Client: The target is the Thermoproteus UPF0248 protein B7L68_05985: MGHTPRSSGRSSARGRLLRPDAGTSVNPIRGILNKLRWTGQRGSIVYVNRGSPGDLAEISTEELAEIGHGGFTTKSGAYIPYHRVVEIRDGEGKVLLKRRR

My starting nanobody is: QVKLEESGGGLVQAGGSLRLSCAASERTFNYQAMAWFRQAPGAEREFVAVIFRLSGRTYYADSVKGRFTISRDNAKVTVYLQMNNLKREDTAVYFCAVLAKVGSVGSPESYDYWGQGTQVTVSS

Predicted complex (target, then binder):
């Protein structure tokens, strides 16, 4: 181990109430996508593809390449900012995220 | 390779209903979405409704929202369009289309397979 992780007693900060995970992630979509990929789960992402409001696309999470800070890339090379994401579902169809347009 | 066959069109009075069907010749082909488009005489082909394969999520053109419902039969590669409260402006040839690759669902250019169309005529 980890030797003594701290030189003297633990700070009382561990006892403070913190929001679970909300304060450690810049965008909750990033966390959702990383969890799906690392757990081997398939899912789907629906997003606004172009400037038209009705112009949507859907990809399987299997098409994710890089899951970045402000968006993700696809294996075809497209970059999708998180603010374009409308909905994410897992492989059983459960809604993991849904946004109002 | 994939053939799409529409049915269910016809003549109907304004305020009436019709249900369109579209069956694909291949049961197991890979696709991203199935959609309905329509084309009135002298007009461009316009998006009506789409259903995504993976999520089952649906989207509609504003002109038909609340009146039309797209659905599918998972056991068959078949999509339906239930058209209620039909208006004269809904008169058009209705086309079924399949999006085989990821692309914008509202753009006819994105679709790889098209049916031959079925006529819907709404009389006043």
């Amino acid at each position: 181990m980890g030797h003594t992780p701290r030189s003297s007693g633990r700070s009382s900060a561990r006892g403070r109430l913190l929001r679970p995970d909300a304060g450690t992630s810049v965008n909750p979509i990033r966390g959702i996508l990383n969890k799906l990929r690392w757990t081997g789960q398939r899912g789907s992402i629906v997003y606004v593809n172009r400037g038209s409001p009705g112009d949507l696309a859907e990809i399987s999470t299997e098409e994710l390449a890089e899951i970045g800070h402000g968006g993700f890339t696809t294996k075809s090379g497209a970059y999708i900012p998180y603010h374009r994401v409308v909905e994410i579902r897992d492989g059983e169809g459960k809604v993991l995220l849904k946004r109002r347009r | 390779q994939v053939k799409l066959e529409e049915s269910g069109g016809g003549l109907v009075q304004a305020g009436g209903s019709l249900r369109l069907s579209c069956a694909a010749s291949e049961r197991t082909f890979n696709y991203q979405a199935m959609a309905w488009f329509r084309q009135a005489p002298g007009a461009e082909r316009e998006f009506v409704a789409v259903i995504f394969r993976l999520s089952g999520r649906t989207y509609y053109a504003d002109s038909v929202k609340g009146r039309f419902t797209i659905s599918r039969d998972n056991a068959k590669v078949t999509v339906y369009l239930q058209m209620n409260n039909l208006k004269r402006e809904d008169t058009a040839v209705y086309f079924c289309a399949v999006l085989a690759k990821v692309g914008s669902v509202g753009s006819p250019e994105s679709y790889d397979y098209w049916g031959q169309g079925t006529q819907v005529t709404v009389s006043s």

How does it sit?

Consultant: All structures and outcomes here are predictions, with no binding measurements behind them. In the binder's CDR2, F52 rests against target V46, L56, A57 and E58. Binder L54 and S55 hydrogen-bond to target E58, while binder R57 and Y59 both touch target V46. CDR3 reaches target N49, D55, L56 and I59.

Client: The first round is Q32N in CDR1, where the glutamine only grazes target E58. What happens?

Consultant: Predicted affinity rises sharply, making this the reference, the design that further edits build on. Binder N32 hydrogen-bonds to the backbone of target E58, probably because the shorter side chain places its amide better. Binder Y59 and V105 also gain hydrogen bonds, to target G54 and D55 respectively.

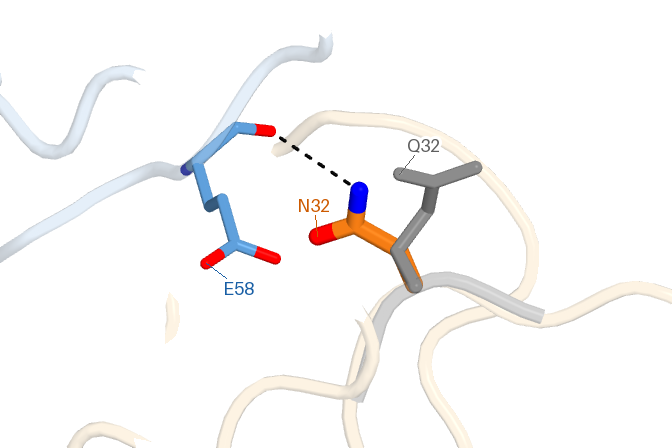
Q32N beside target E58, with the old side chain gray, the new one orange and target residues blue. Only one of the repeated predictions is pictured each time, with dashes for its possible hydrogen bonds; a bond that most other predictions lack is treated as absent in the text.

Client: And G106L in CDR3? The glycine's backbone hydrogen-bonds to target D55.

Consultant: It is predicted to bind worse, so the reference stands. Leucine lies against target G54 and D55, but binder V105 loses its backbone pairing with target L56, and binder Y59 loses its bond to target G54 and its packing on L56. The bulk may displace these neighbours.

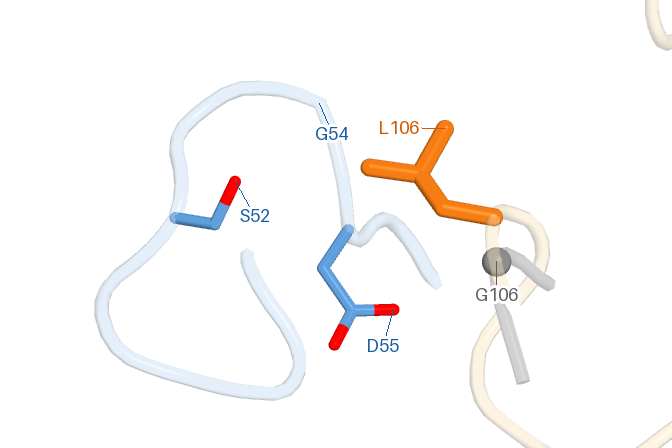
G106L with target S52, G54 and D55.

Client: What about V105P? The valine touches target L56, and its backbone bonds to target D55 and L56.

Consultant: By the model, this is far less likely to bind. No reliable pose emerges. Proline lacks a backbone NH and restricts the loop, which plausibly spoils the backbone pairing.

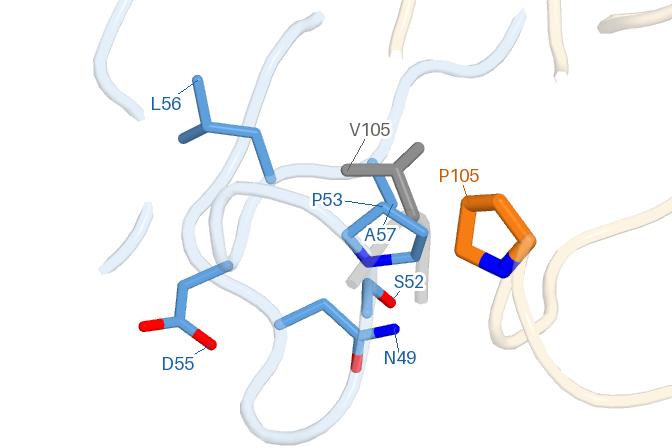
V105P with target N49, D55, L56 and nearby residues.

Client: Suppose we make G106D, at the glycine bonded to target D55.

Consultant: The modelled interaction gets much weaker, and the binder's placement becomes uncertain. Repulsion between the new carboxylate and target D55 is a reasonable guess.

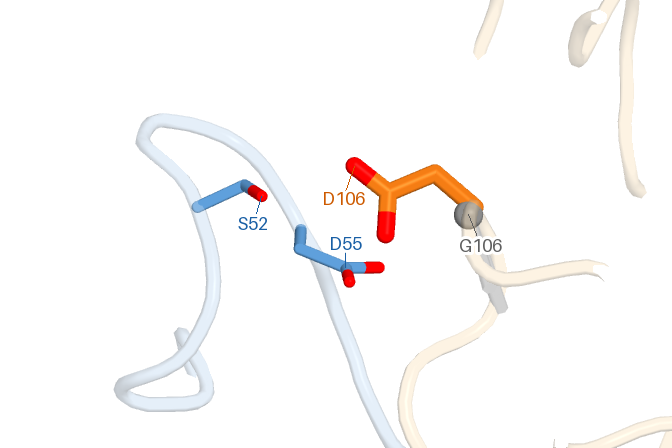
G106D laid onto the earlier design's pose, near target S52 and D55.

Client: In CDR2, S55 hydrogen-bonds to target E58 through both backbone and side chain. How does S55V fare?

Consultant: Predicted affinity falls steeply, with no dependable complex to inspect. Valine probably hurts by putting a branched hydrocarbon where the target's carboxylate had a hydroxyl partner.

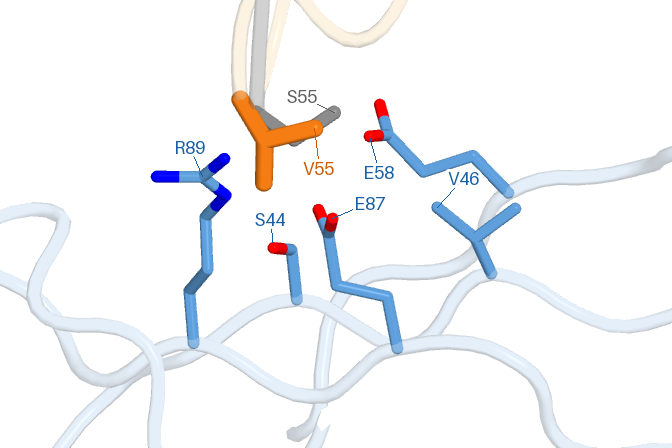
S55V laid onto the earlier design's pose, near target E58, E87 and R89.

Client: Then S104T, where the CDR3 serine hydrogen-bonds to target N49?

Consultant: That is predicted to bind much more weakly. Threonine keeps the bond and adds packing against target D55, but binder V105 loses its backbone bond to that aspartate. The extra methyl may crowd the loop, though the contacts hardly explain so large an effect.

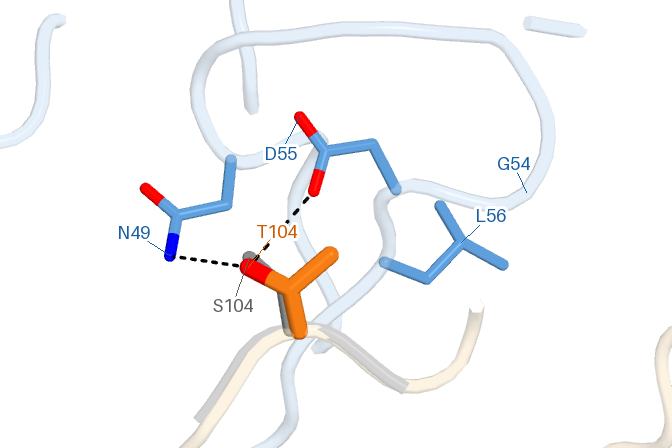
S104T with target N49, G54, D55 and L56.

Client: Binder G103 only brushes target N49, L56 and A57. What does G103S do?

Consultant: Predicted affinity is essentially unchanged, and the reference keeps glycine. Serine brushes the same residues, and binder V102 gains contact with target E58, to no evident benefit.

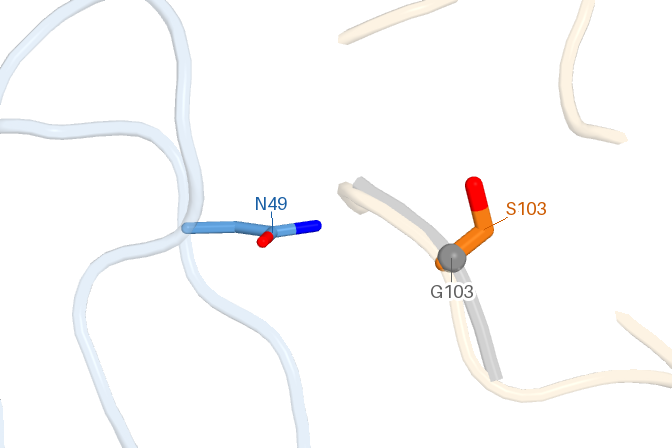
G103S beside target N49.

Client: This round pairs Y59R with V102L. The tyrosine lies against target G54 and L56 and bonds to the G54 backbone, while the valine touches target I59.

Consultant: The pair is far less likely to bind, by the model, and has no trustworthy pose. Losing the ring could matter, as could reshaping the contact with target I59, but the effects can't be separated.

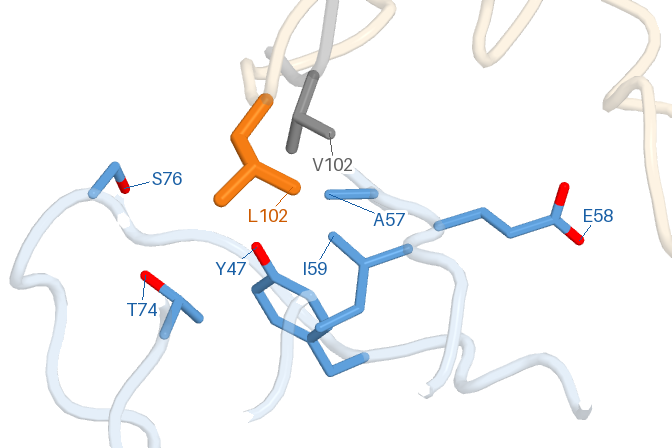
V102L with target Y47, E58, I59 and nearby residues.

Client: What of V105I? That valine sits against target L56, with backbone bonds to target D55 and L56.

Consultant: It is predicted to bind far worse. Isoleucine keeps those contacts, yet binder N32 and Y59 lose their bonds to the target backbone, and binder R57 comes off target V46. One added carbon may be enough to shift the wider interface.

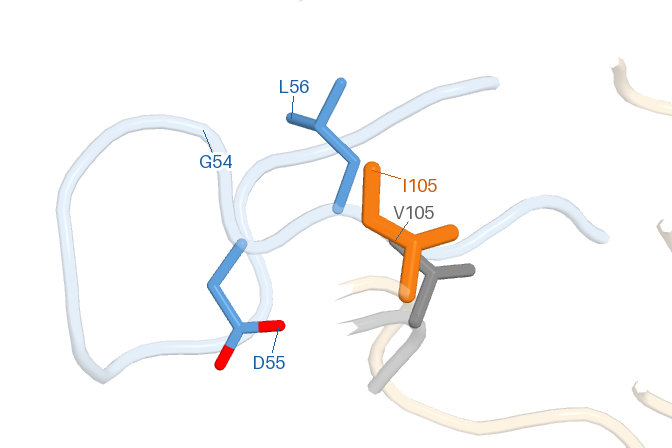
V105I with target G54, D55 and L56.

Client: And R57Y? The arginine touches target V46 and forms a salt bridge with target E87, close to the target's positive K98.

Consultant: This is predicted to bind more tightly, and Y57 joins N32 in the reference. Tyrosine spreads over target V46, L56, V86 and E87. Covering that largely hydrophobic patch and removing the repulsion seem to outweigh losing both the salt bridge and the backbone bonds from binder V105 and G106 to target D55.

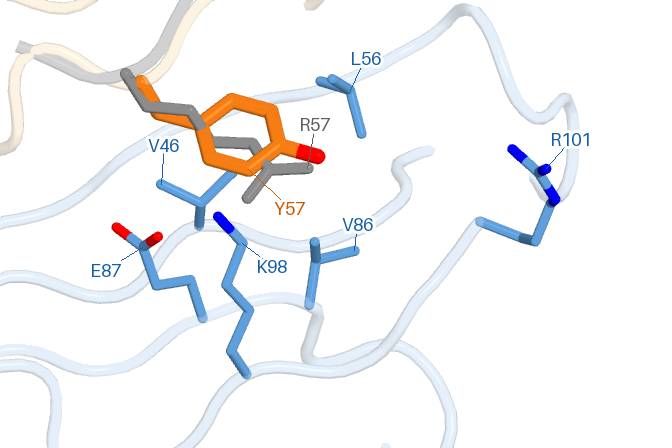
R57Y with target V46, L56, V86, E87 and K98.

Client: Binder F52 rests on target V46, L56, A57 and E58. How about F52I?

Consultant: The modelled interaction gets far weaker, leaving no convincing pose. Isoleucine is hydrophobic too, but probably can't cover the strands as the flat ring does.

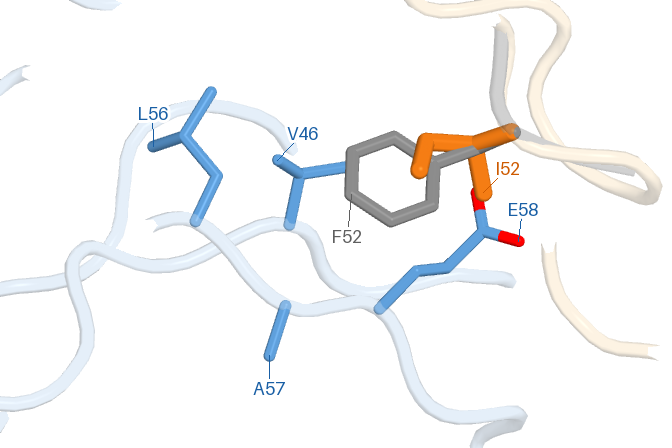
F52I laid onto the earlier design's pose, with target V46, L56, A57 and E58.

Client: Take F52Y with G103Y, changing that same ring and the glycine that skims target N49, L56 and A57.

Consultant: Together they are predicted to bind much worse. The binder finds no clear placement. A buried hydroxyl at binder position 52 or bulk at 103 could be responsible, and neither edit is tested alone.

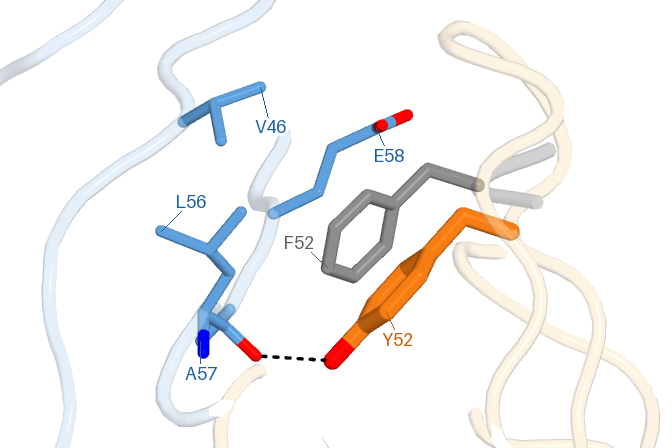
F52Y with target V46, L56, A57 and E58.

Client: What about F52S with V102M, replacing the ring on the target strands and the valine on target I59?

Consultant: There is a large fall in predicted affinity, and no reliable structure. Losing the aromatic packing would fit the F52I result, but methionine may contribute.

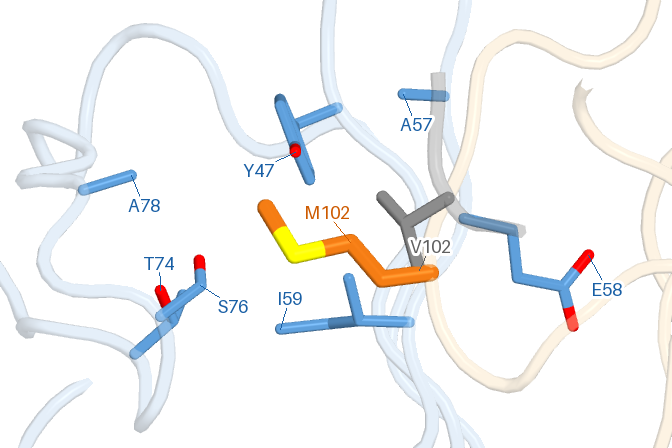
V102M with target Y47, E58, I59 and nearby residues.

Client: Binder N32 hydrogen-bonds to the backbone of target E58. What does N32D give?

Consultant: A design predicted to bind more weakly. Aspartate only grazes target E58, and binder V102 loses contact with target I59. The likely trouble is that aspartate can't donate the amide's hydrogen bond and brings negative charge near a glutamate.

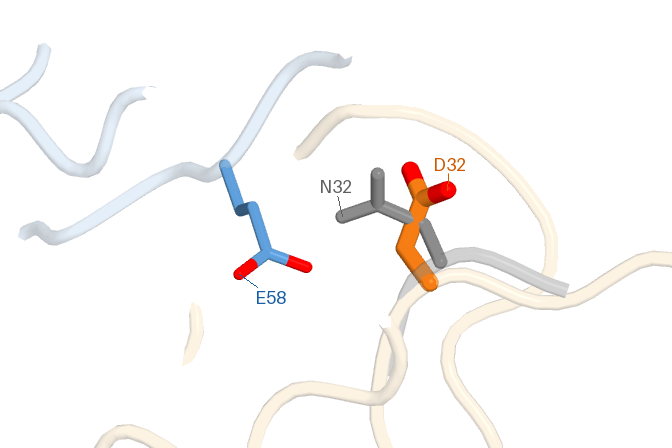
N32D beside target E58.

Client: And G103W, at the glycine lightly touching target N49, L56 and A57?

Consultant: By the model, it is much less likely to bind. Tryptophan adds no real contact. Meanwhile binder N32 loses its bond to target E58, and binder Y57 and V102 come away from target L56 and I59 respectively. The big ring may disturb how the loop sits.

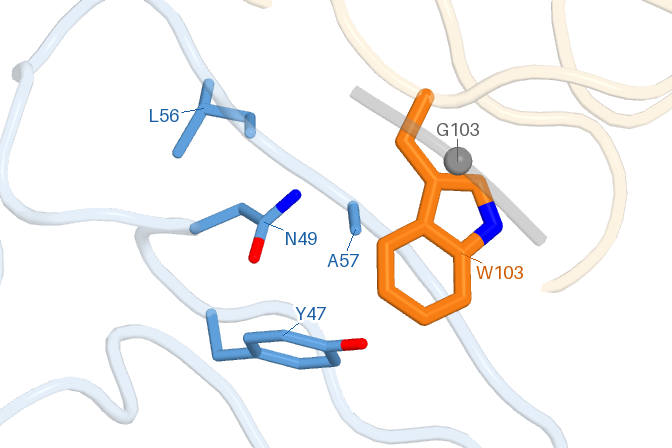
G103W with target Y47, N49, L56 and A57.

Client: This round combines S104G and G106L. In the reference, the serine hydrogen-bonds to target N49 and D55, while the glycine just skims target G54 and D55.

Consultant: The modelled interaction gets stronger, and both edits enter the reference. Binder G104 makes little contact, but binder L106 lies against target D55, and the backbones of binder residues 105 and 106 bond to that aspartate again. G106L alone lowered predicted affinity earlier, so glycine may give the loop freedom to fit leucine. However, R57Y has arrived since then, and neither edit can take sole credit.

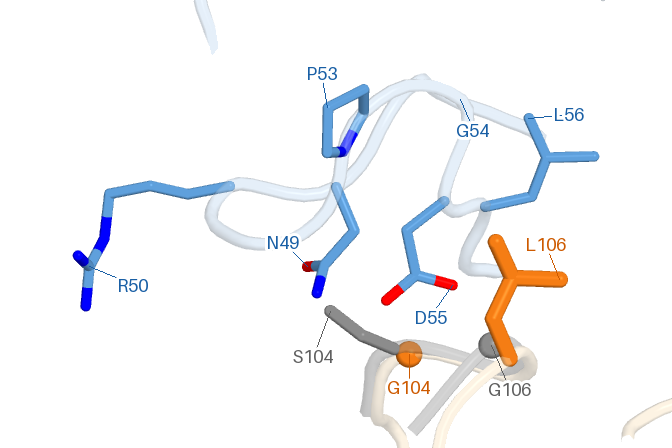
S104G and G106L with target N49, G54, D55 and L56.

Client: What about R53K in CDR2, where the arginine scarcely reaches target E58?

Consultant: Predicted affinity holds about level, so arginine stays. Lysine is just as peripheral, which probably explains why the swap matters little.

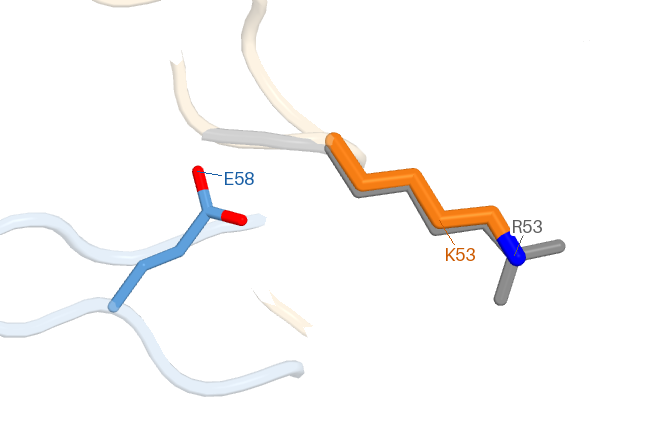
R53K beside target E58.

Client: Which design comes out best overall?

Consultant: The one carrying Q32N, R57Y, S104G and G106L: QVKLEESGGGLVQAGGSLRLSCAASERTFNYNAMAWFRQAPGAEREFVAVIFRLSGYTYYADSVKGRFTISRDNAKVTVYLQMNNLKREDTAVYFCAVLAKVGGVLSPESYDYWGQGTQVTVSS

It is predicted to bind far better than the start, with a confidently modelled interface.

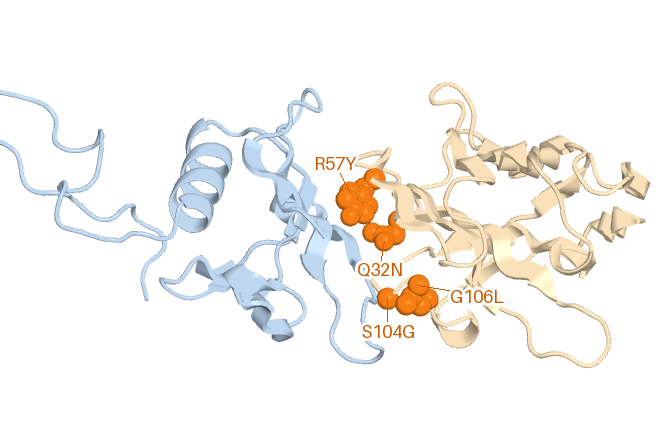
The whole final complex, with the target pale blue, the binder pale orange and side chains that differ from the start as orange spheres.

Client: So what does this target want from a binder?

Consultant: The predictions favor aromatic cover for the target strands around V46 and L56, supplied by binder F52 and Y57, with Y59 alongside. Target E58 suits small, neutral hydrogen-bonding partners: binder N32 for its backbone and S55 for its side chain, supported by the backbone of binder L54.

In CDR3, they favor binder V102 against target I59, a small residue at 103, and valine at 105 pairing its backbone with target L56. Binder L106 is favored only in the design that also has G104 and Y57.

They argue against acidic residues at binder positions 32 and 106, swapping the ring at 52 or the hydroxyl at 55 for a branched hydrocarbon, and bulk at 103. Threonine at 104 and proline or isoleucine at 105 are also disfavored, so even conservative edits to this loop deserve caution.